The starting design is a 69-residue minibinder, with strands and loops followed by a C-terminal helix. Modelled against its target, a Bys1 family protein from Mycosphaerellaceae, it does not settle into any reliable position. All structures and shifts in binding described here come from computation, not experiment.

Target sequence: MQPTSMLLTLLGLSTYTSASSLQINNYCTDSLWTTLTSPSQPFAEPFEIPSGVANISDISGSGNSLGVTFSKDYYAENTPKLVLGFTSVNGRLWWSLGDISGDPFKGKAFNVTTPDHDGKDVCGDAVGVDGENHNCDEGDFTLTFNPCFE

Starting binder sequence: MNASITRINEGAKLGQMYRYEFKVDGKVIIAPQFGPVESEEELEELERELERILERVIELMEERERRRQ

Backbone model:
């Protein structure tokens, strides 16, 4: 009985489909609280990222929302939130920025970058809420949020 | 709880991404980005699914409030 090299080849090809990663680098002097939701998990408890700490998550699917606040009370009335909306489907990444109840980073800097292994942004970048709907093919890069980056 | 969903990306067209705001008690809670939406049928399906998602958000927020009391 001969093992089927064609089956192994097909499995190898199917195993390299990529999913985008989301990285949050808290350069602020305060904790940040992140609330990551999707259609399958439309409510999430805010997750703390202490000052100087990074968080990395895998992402996939449509309808994702990352809310970023300086308060653990993300759902409280009038909490200002920066929102990164993103979709990772069919080998493409789409992302955009908005704010809700005020920009929590007024008077501070932030950017979003998409560095590949050479540090080149390959899916666009934004400094502040730019009103753009960014998109590209997925690849060896990370959708990276850098609050308080100077 | 009073709840609503509003599409917020001005000028969205078929083949593009659609962004929505989910509001509960007059305040925006989440702002998901969907798509690309390729047809009117897909848009109608998305909007039906958004209503179901809003119902789940309300249920989860009510459960969170009960646990905090």
């Amino acid at each position: 009985m001969q093992p089927t090299s064609m089956l192994l080849t097909l499995l190898g090809l199917s195993t390299y489909t990529s999913a985008s990663s989301l990285q949050i680098n808290n350069y602020c002097t305060d904790s940040l609280w992140t609330t990551l939701t999707s259609p399958s998990q439309p409510f999430a408890e805010p997750f703390e990222i202490p000052s100087g700490v990074a968080n990395i998550s895998d992402i996939s699917g449509s309808g994702n929302s990352l809310g970023v606040t300086f308060s653990k009370d993300y759902y409280a009335e009038n909490t200002p939130k920066l929102v990164l909306g993103f979709t990772s489907v069919n080998g493409r990444l789409w992302w955009s920025l908005g704010d809700i109840s005020g920009d929590p980073f007024k008077g501070k800097a932030f950017n979003v970058t998409t560095p590949d292994h050479d540090g080149k942004d390959v899916c666009g970048d934004a400094v502040g809420v730019d009103g753009e709907n960014h998109n590209c093919d997925e690849g060896d890069f990370t959708l990276t949020f850098n609050p308080c980056f100077e | 709880m009073n709840a609503s969903i509003t599409r917020i990306n001005e000028g969205a067209k078929l083949g593009q991404m659609y962004r929505y705001e989910f509001k509960v008690d007059g305040k925006v809670i989440i702002a998901p980005q969907f798509g690309p939406v390729e047809s009117e049928e897909e848009l109608e399906e998305l909007e039906r699914e958004l209503e179901r998602i809003l119902e789940r958000v309300i249920e989860l927020m009510e459960e969170r409030e009960r646990r905090r009391q």

Each step makes one or two swaps in the binder and is compared with the parent sequence, the best design up to that point.

## Step 1: G35→L + R56→W

With G35→L + R56→W, predicted binding is reduced. A flexible loop glycine and a charged helix arginine both give way to hydrophobic side chains. Neither version docks reliably, so contacts cannot explain the result, and the starting design remains the parent sequence.

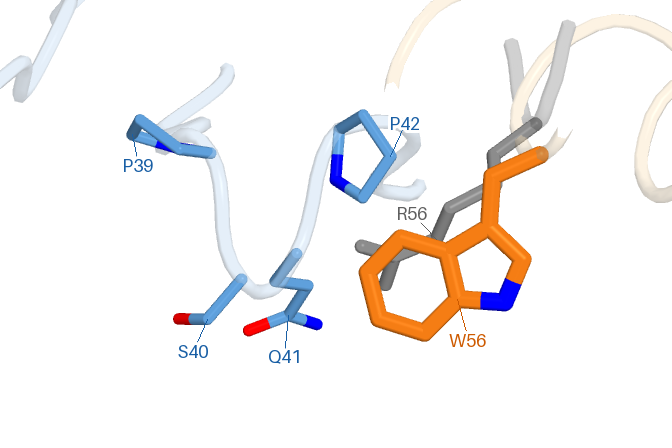
R56→W near target P39, S40, Q41 and P42, with the old side chain gray, the new one orange and target residues blue. Each close-up shows one of several predicted models, with close polar atoms joined by dashes; the text goes by what most predictions agree on, which may be fewer bonds.

## Step 2: I53→T + L60→K

The pair I53→T + L60→K also reduces predicted binding and is dropped. Both swaps remove hydrophobic surface from the helix, but the binder's placement is still too uncertain to say what that surface would touch.

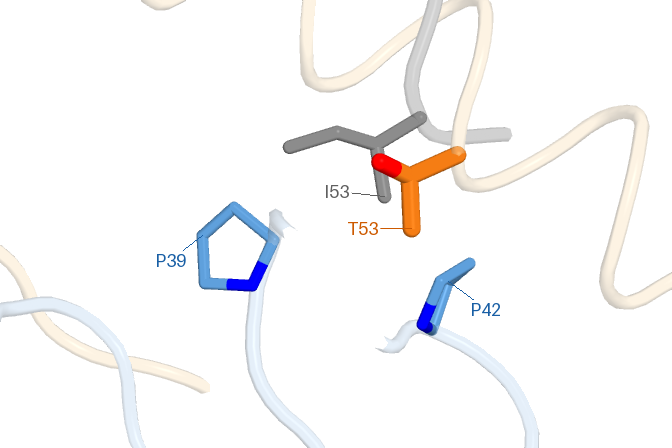
I53→T beside target P39 and P42.

## Step 3: F34→W + R56→P

After F34→W + R56→P, predicted binding is reduced, and the parent sequence stands. The loop gains a larger ring, and the helix a proline that may disturb its backbone hydrogen bonds. There is again no dependable interface to inspect.

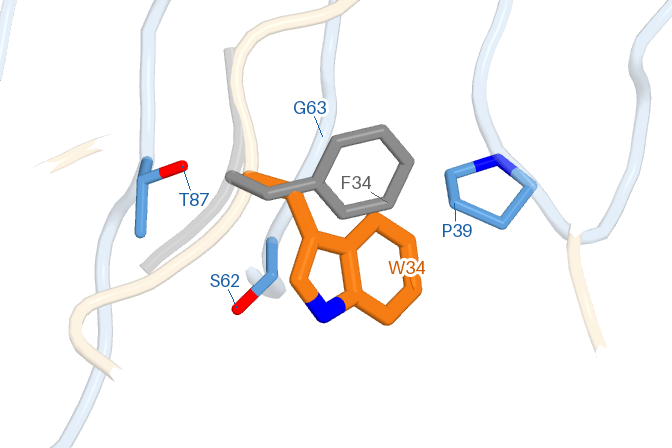
F34→W with target P39, S62, G63 and T87.

## Step 4: K27→T + I30→P

With K27→T + I30→P, predicted binding is greatly improved. The binder now takes a well-defined position, with both new residues of its third strand in contact. T27 lies against target Y75 and hydrogen-bonds to its backbone, while P30 nestles among target S65, V83 and I100. A compact, rigid ring plausibly suits this largely hydrophobic patch, although neither swap can be credited separately. Both are carried forward.

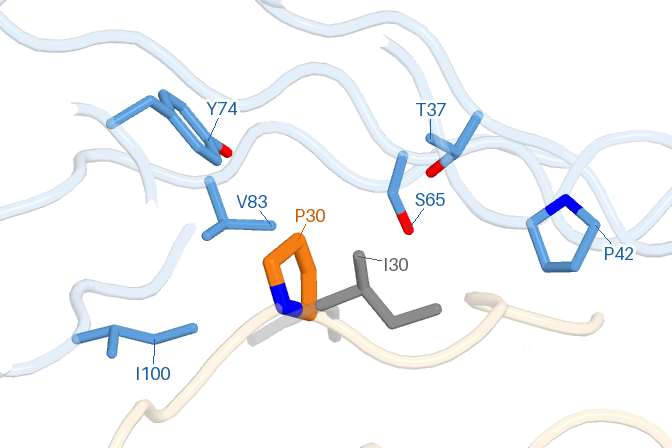
I30→P among target S65, Y74, V83 and I100.

## Step 5: Q33→A + L60→Q

The swaps Q33→A + L60→Q improve predicted binding and join the parent sequence. In the loop, A33 keeps the contact with target G85 and the backbone hydrogen bond to target T87, neither of which seems to need a long side chain. In the helix, Q60 touches target F43, where leucine touched both P42 and F43.

The benefit may arise elsewhere. Binder M17 gains packing against target W95 and a backbone hydrogen bond to N133, and binder R56 now hydrogen-bonds to the backbone of target P39.

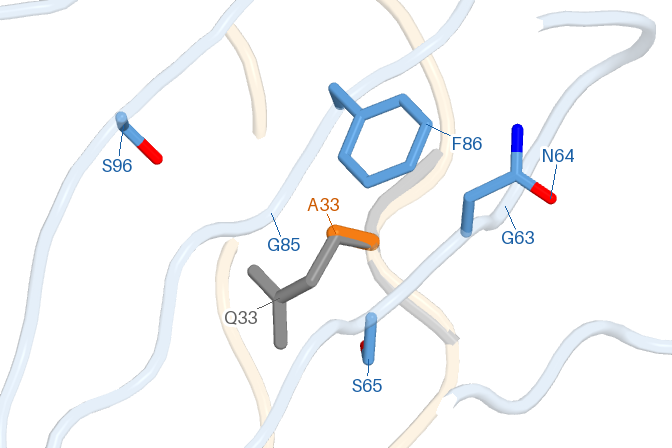
Q33→A near target G63, S65, G85 and F86.

## Step 6: P36→K + Q60→V

Under P36→K + Q60→V, predicted binding is sharply reduced, so neither swap is kept. Loop position 36 still meets target W94, and helix position 60 still meets target F43, leaving the loss unexplained by contacts. A less rigid loop or valine's weak preference for helices could contribute.

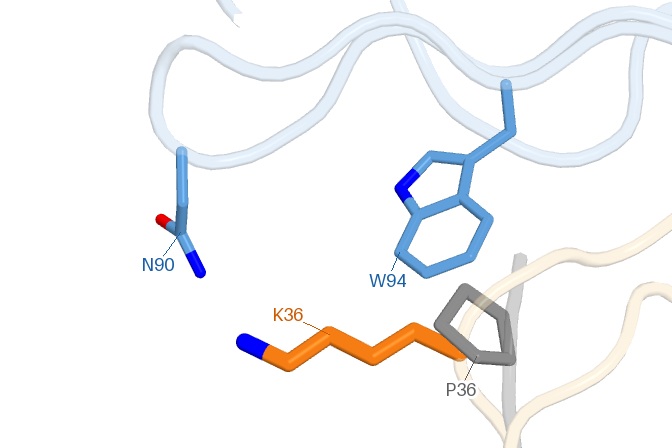
P36→K beside target N90 and W94.

## Step 7: M17→F + R64→A

Combining M17→F + R64→A greatly reduces predicted binding, and the binder no longer docks reliably. In the parent sequence, which is retained, loop residue M17 lies against target W94, W95 and N133, while helix residue R64 rests on target F43 and forms a salt bridge with E45. A stiff ring may fit less well than flexible methionine, and alanine cannot supply the charge.

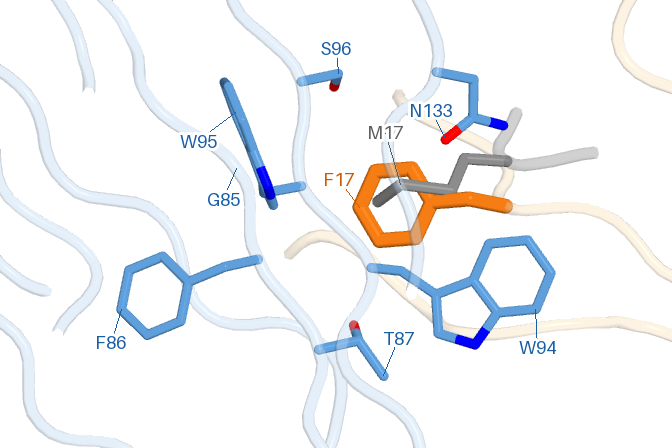
M17→F among target T87, W94, W95 and N133.

## Step 8: P36→D + V57→I

With P36→D + V57→I, predicted binding is strongly reduced, and the pair is discarded. P36 had touched target W94 and V57 target P42, but neither replacement holds a consistent contact. Binder R19 also loses its hydrogen bond to target S96. This suggests a shift of the whole binder, perhaps because of the charge in the loop or the extra bulk in the helix.

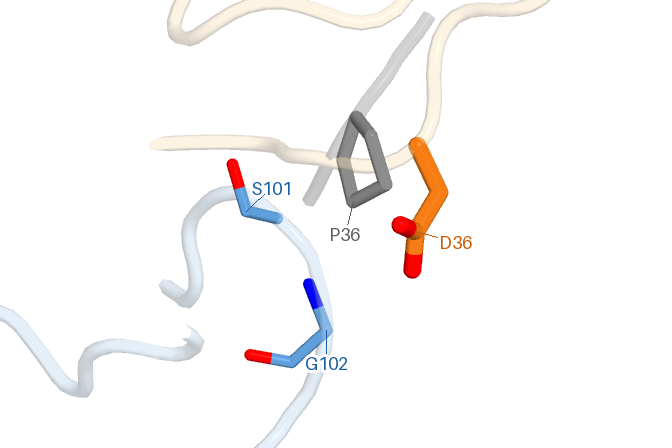
P36→D near target S101 and G102, with the old binder laid onto the new pose.

## Step 9: A33→T

The single swap A33→T leaves predicted binding essentially unchanged. Threonine preserves the contacts with target G85 and T87 and adds hydrogen bonds to target S65 and the backbone of G63. Binder M17, however, loses its backbone bond to target N133, which may offset these gains. The site appears to tolerate a small polar residue, but alanine stays.

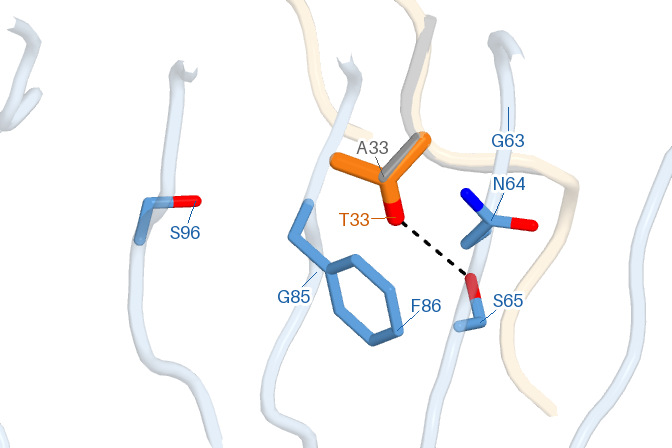
A33→T with target G63, N64, S65 and G85.

## Step 10: R19→F

On its own, R19→F greatly reduces predicted binding. The loop arginine's hydrogen bond to target S96 is exchanged for packing across V83, S96, L97 and G98. Meanwhile, binder I29 loses contact with target Y74, and binder P30 with target S65. The ring apparently cannot make up for the polar bond and the disturbed third strand, so arginine is retained.

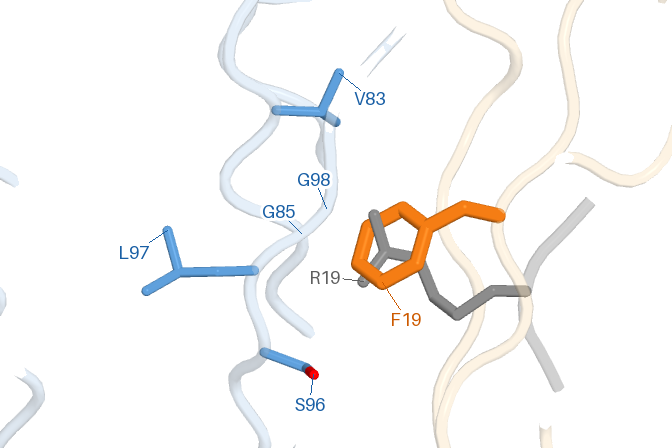
R19→F against target V83, S96, L97 and G98.

## Step 11: R19→E + R64→A

For R19→E + R64→A, predicted binding is reduced, and the parent sequence stands. E19 still hydrogen-bonds to target S96 despite the reversed charge. A64 only grazes target F43 and E45, and binder R68 takes over the salt bridge to E45. These substitute interactions may be why the loss is milder than in steps 7 and 10.

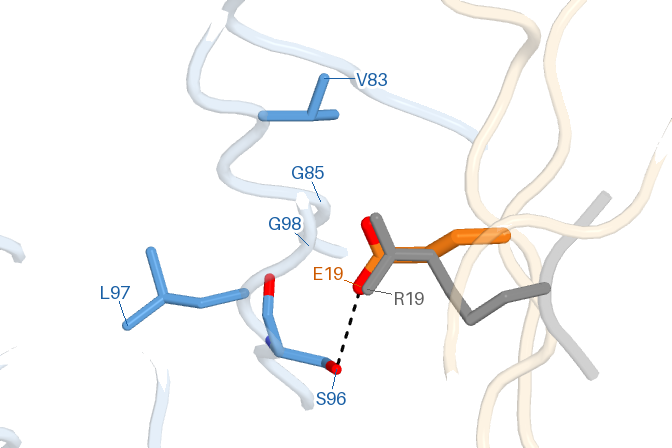
R19→E near target V83, G85 and S96.

## Step 12: A33→L + R64→N

With A33→L + R64→N, predicted binding is heavily reduced, and both swaps are dropped. Leucine reaches further, to target F86, W94, W95 and S96, but may crowd binder M17, which loses its packing on target W95 and its bond to N133. Binder E21 also leaves target I100. In the helix, binder N64 has no salt bridge and hardly reaches target F43.

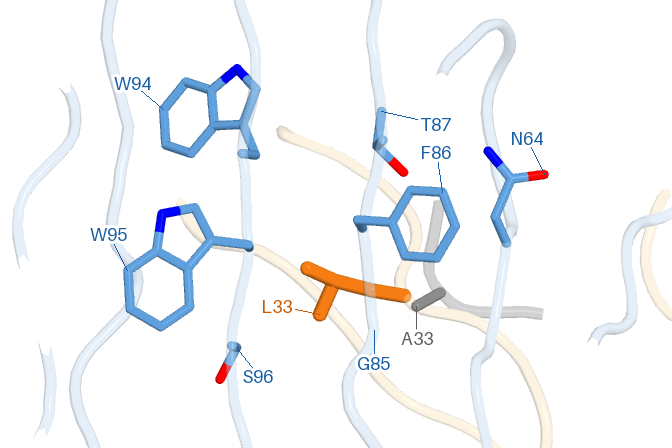
A33→L among target G85, F86, W94, W95 and S96.

## Step 13: R64→N

Made alone, R64→N greatly reduces predicted binding. Asparagine still touches target F43, but it is short and neutral, and the salt bridge to target E45 is gone. This points to the value of arginine's reach and charge, and means that leucine need not be responsible for the loss in step 12. R64 stays.

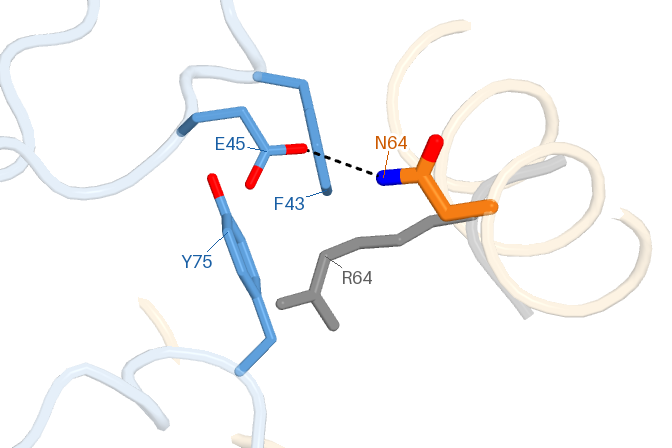
R64→N beside target F43, E45 and Y75.

## Step 14: M17→I + E21→K

After M17→I + E21→K, predicted binding is sharply reduced, and neither swap is adopted. Shorter, branched I17 only brushes target W94, W95 and N133, while K21 in the second strand keeps its contact with target I100.

Other contacts rearrange. Binder K23 gains a salt bridge to target E77, and a backbone bond to target Y75 passes from binder T27 to V28, which loses its contacts with target K81 and I100. Either swap could underlie the loss.

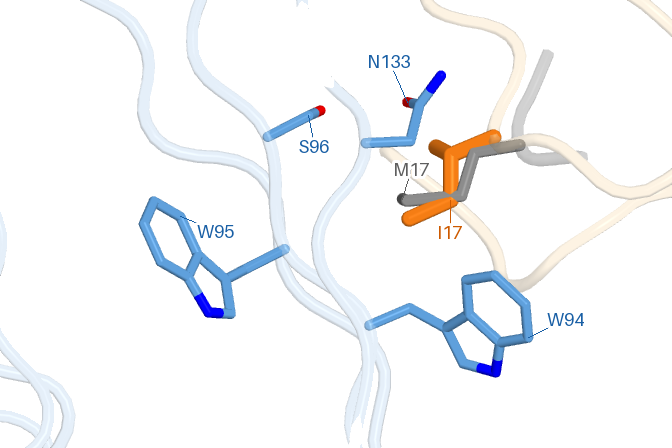
M17→I with target W94, W95, S96 and N133.

## Step 15: G15→V + E21→L

The pair G15→V + E21→L strongly reduces predicted binding and is set aside. Loop position 15 remains peripheral, and L21 still meets target I100. As in step 14, binder T27 loses its bond to target Y75, and binder V28 its contacts with target K81 and I100. The repetition suggests that E21 helps to position the third strand, though it is never swapped alone.

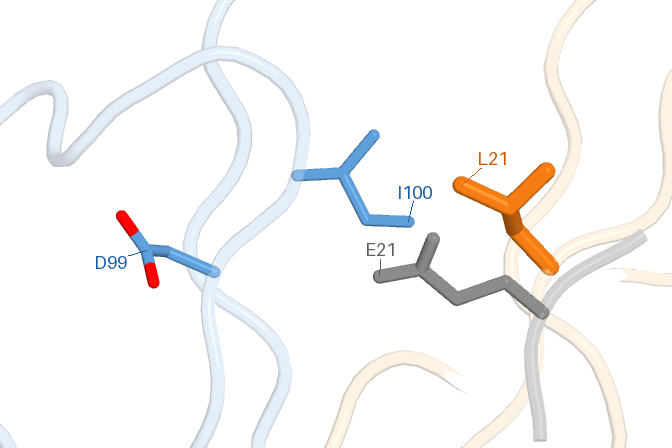
E21→L beside target D99 and I100.

## Step 16: T27→Y

With T27→Y, predicted binding is improved, and tyrosine enters the parent sequence. Its ring touches both target F43 and Y75, plausibly a good match for this aromatic surface. Threonine's hydrogen bond is lost, but binder V28 now pairs backbone to backbone with target Y75 and touches E77, and binder Q16 meets target N133. These gains appear to outweigh contacts lost at binder I29, P30 and G35.

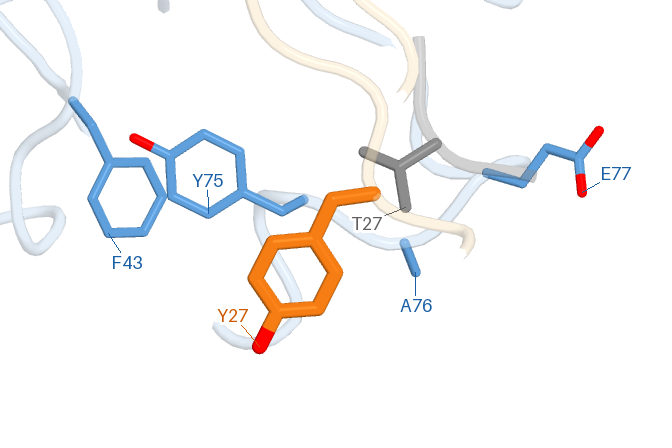
T27→Y near target F43, Y75, A76 and E77.

## Step 17: Q16→R

Following Q16→R, predicted binding is reduced. The loop glutamine rests against target N133, whereas arginine makes only glancing contact. The shorter, neutral side chain seems to fit this spot better and is kept.

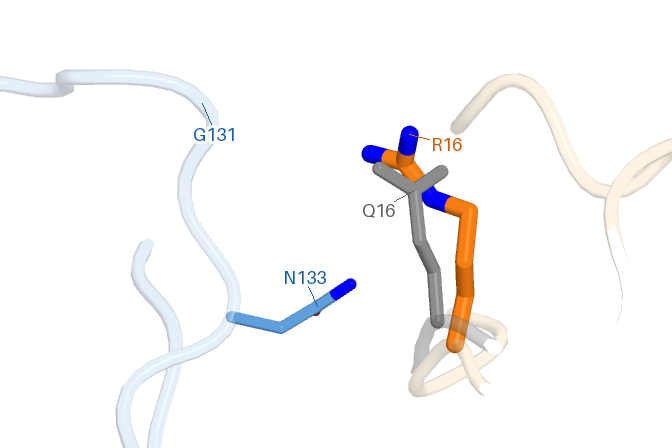
Q16→R beside target G131 and N133.

## Step 18: A12→G + F34→Y

Together, A12→G + F34→Y greatly reduce predicted binding, and neither is kept. Y34 retains the loop's contacts with target P39 and G63 but loses S62, and binder R56 comes away from target S40. Position 12 has no lasting contact in either form. The added hydroxyl may fit poorly, or glycine may loosen the binder's own fold.

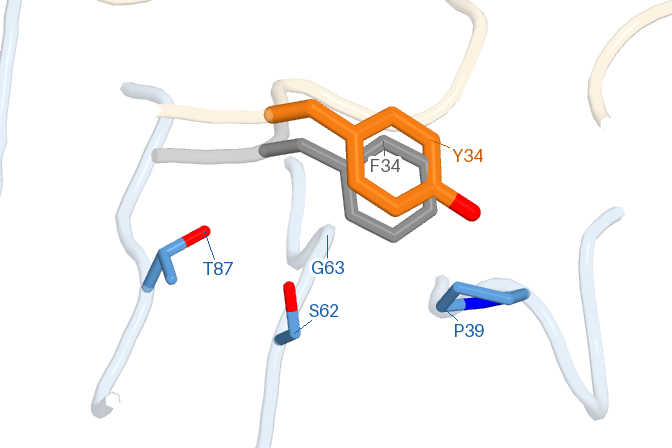
F34→Y with target P39, S62, G63 and T87.

## Step 19: I8→L + F34→P

With I8→L + F34→P, predicted binding is reduced, and the parent sequence stands. In the binder's loops, L8 makes firmer contact with target I100, but P34 loses target P39 and only skims S62 and G63. Binder Y27, Q60 and R68 also lose contacts with target F43, P42 and E45, respectively. Proline probably covers too little of the surface that phenylalanine occupies.

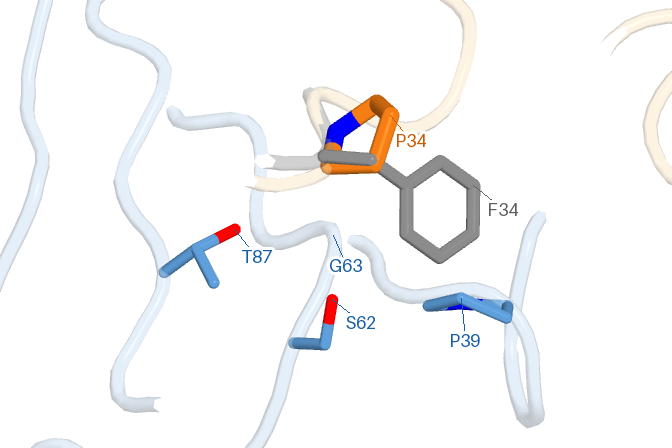
F34→P near target P39, S62, G63 and T87.

## The resulting design and the target's preferences

The best design overall is that of step 16. It differs from the start by K27→Y + I30→P + Q33→A + L60→Q, and its predicted binding is greatly improved, with a confidently modelled interface.

Final binder sequence: MNASITRINEGAKLGQMYRYEFKVDGYVIPAPAFGPVESEEELEELERELERILERVIEQMEERERRRQ

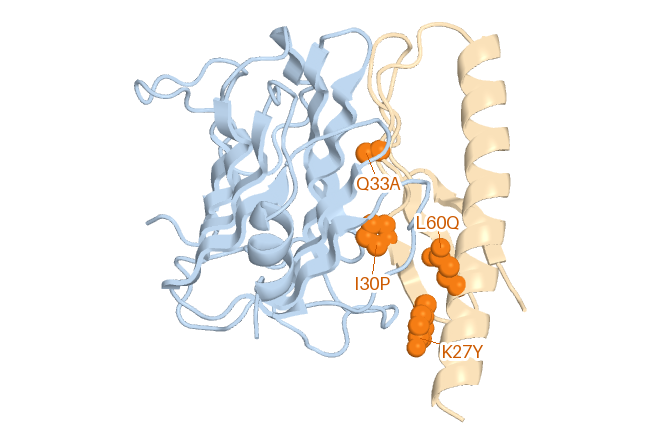
The whole final complex, with the target pale blue, the binder pale orange and side chains that differ from the start as orange spheres.

The predictions favor a third strand with an aromatic residue at 27 against target F43 and Y75, a backbone at 28 that pairs with Y75, and a compact proline at 30 against target K81, V83 and I100. In the following loop, they favor a small residue at 33, either alanine or threonine, with phenylalanine at 34 on target P39, S62 and G63, and proline at 36 on target W94.

Earlier in the binder, the preferred residues are neutral Q16 at target N133, flexible M17 at target W94 and W95, hydrogen-bonding R19 at target S96, and E21 at target I100. The helix covers the target's P39 to F43 loop with hydrophobic I53, V57 and M61 and hydrogen-bonding R56 and Q60, while long, positive R64 and R68 pair with target E45.

The clearest swaps to avoid, each tested alone, are phenylalanine at 19, asparagine at 64 and arginine at 16. Replacements at 17, 21, 34 and 36 also accompany reduced predicted binding, but only in pairs, so their individual costs are less certain.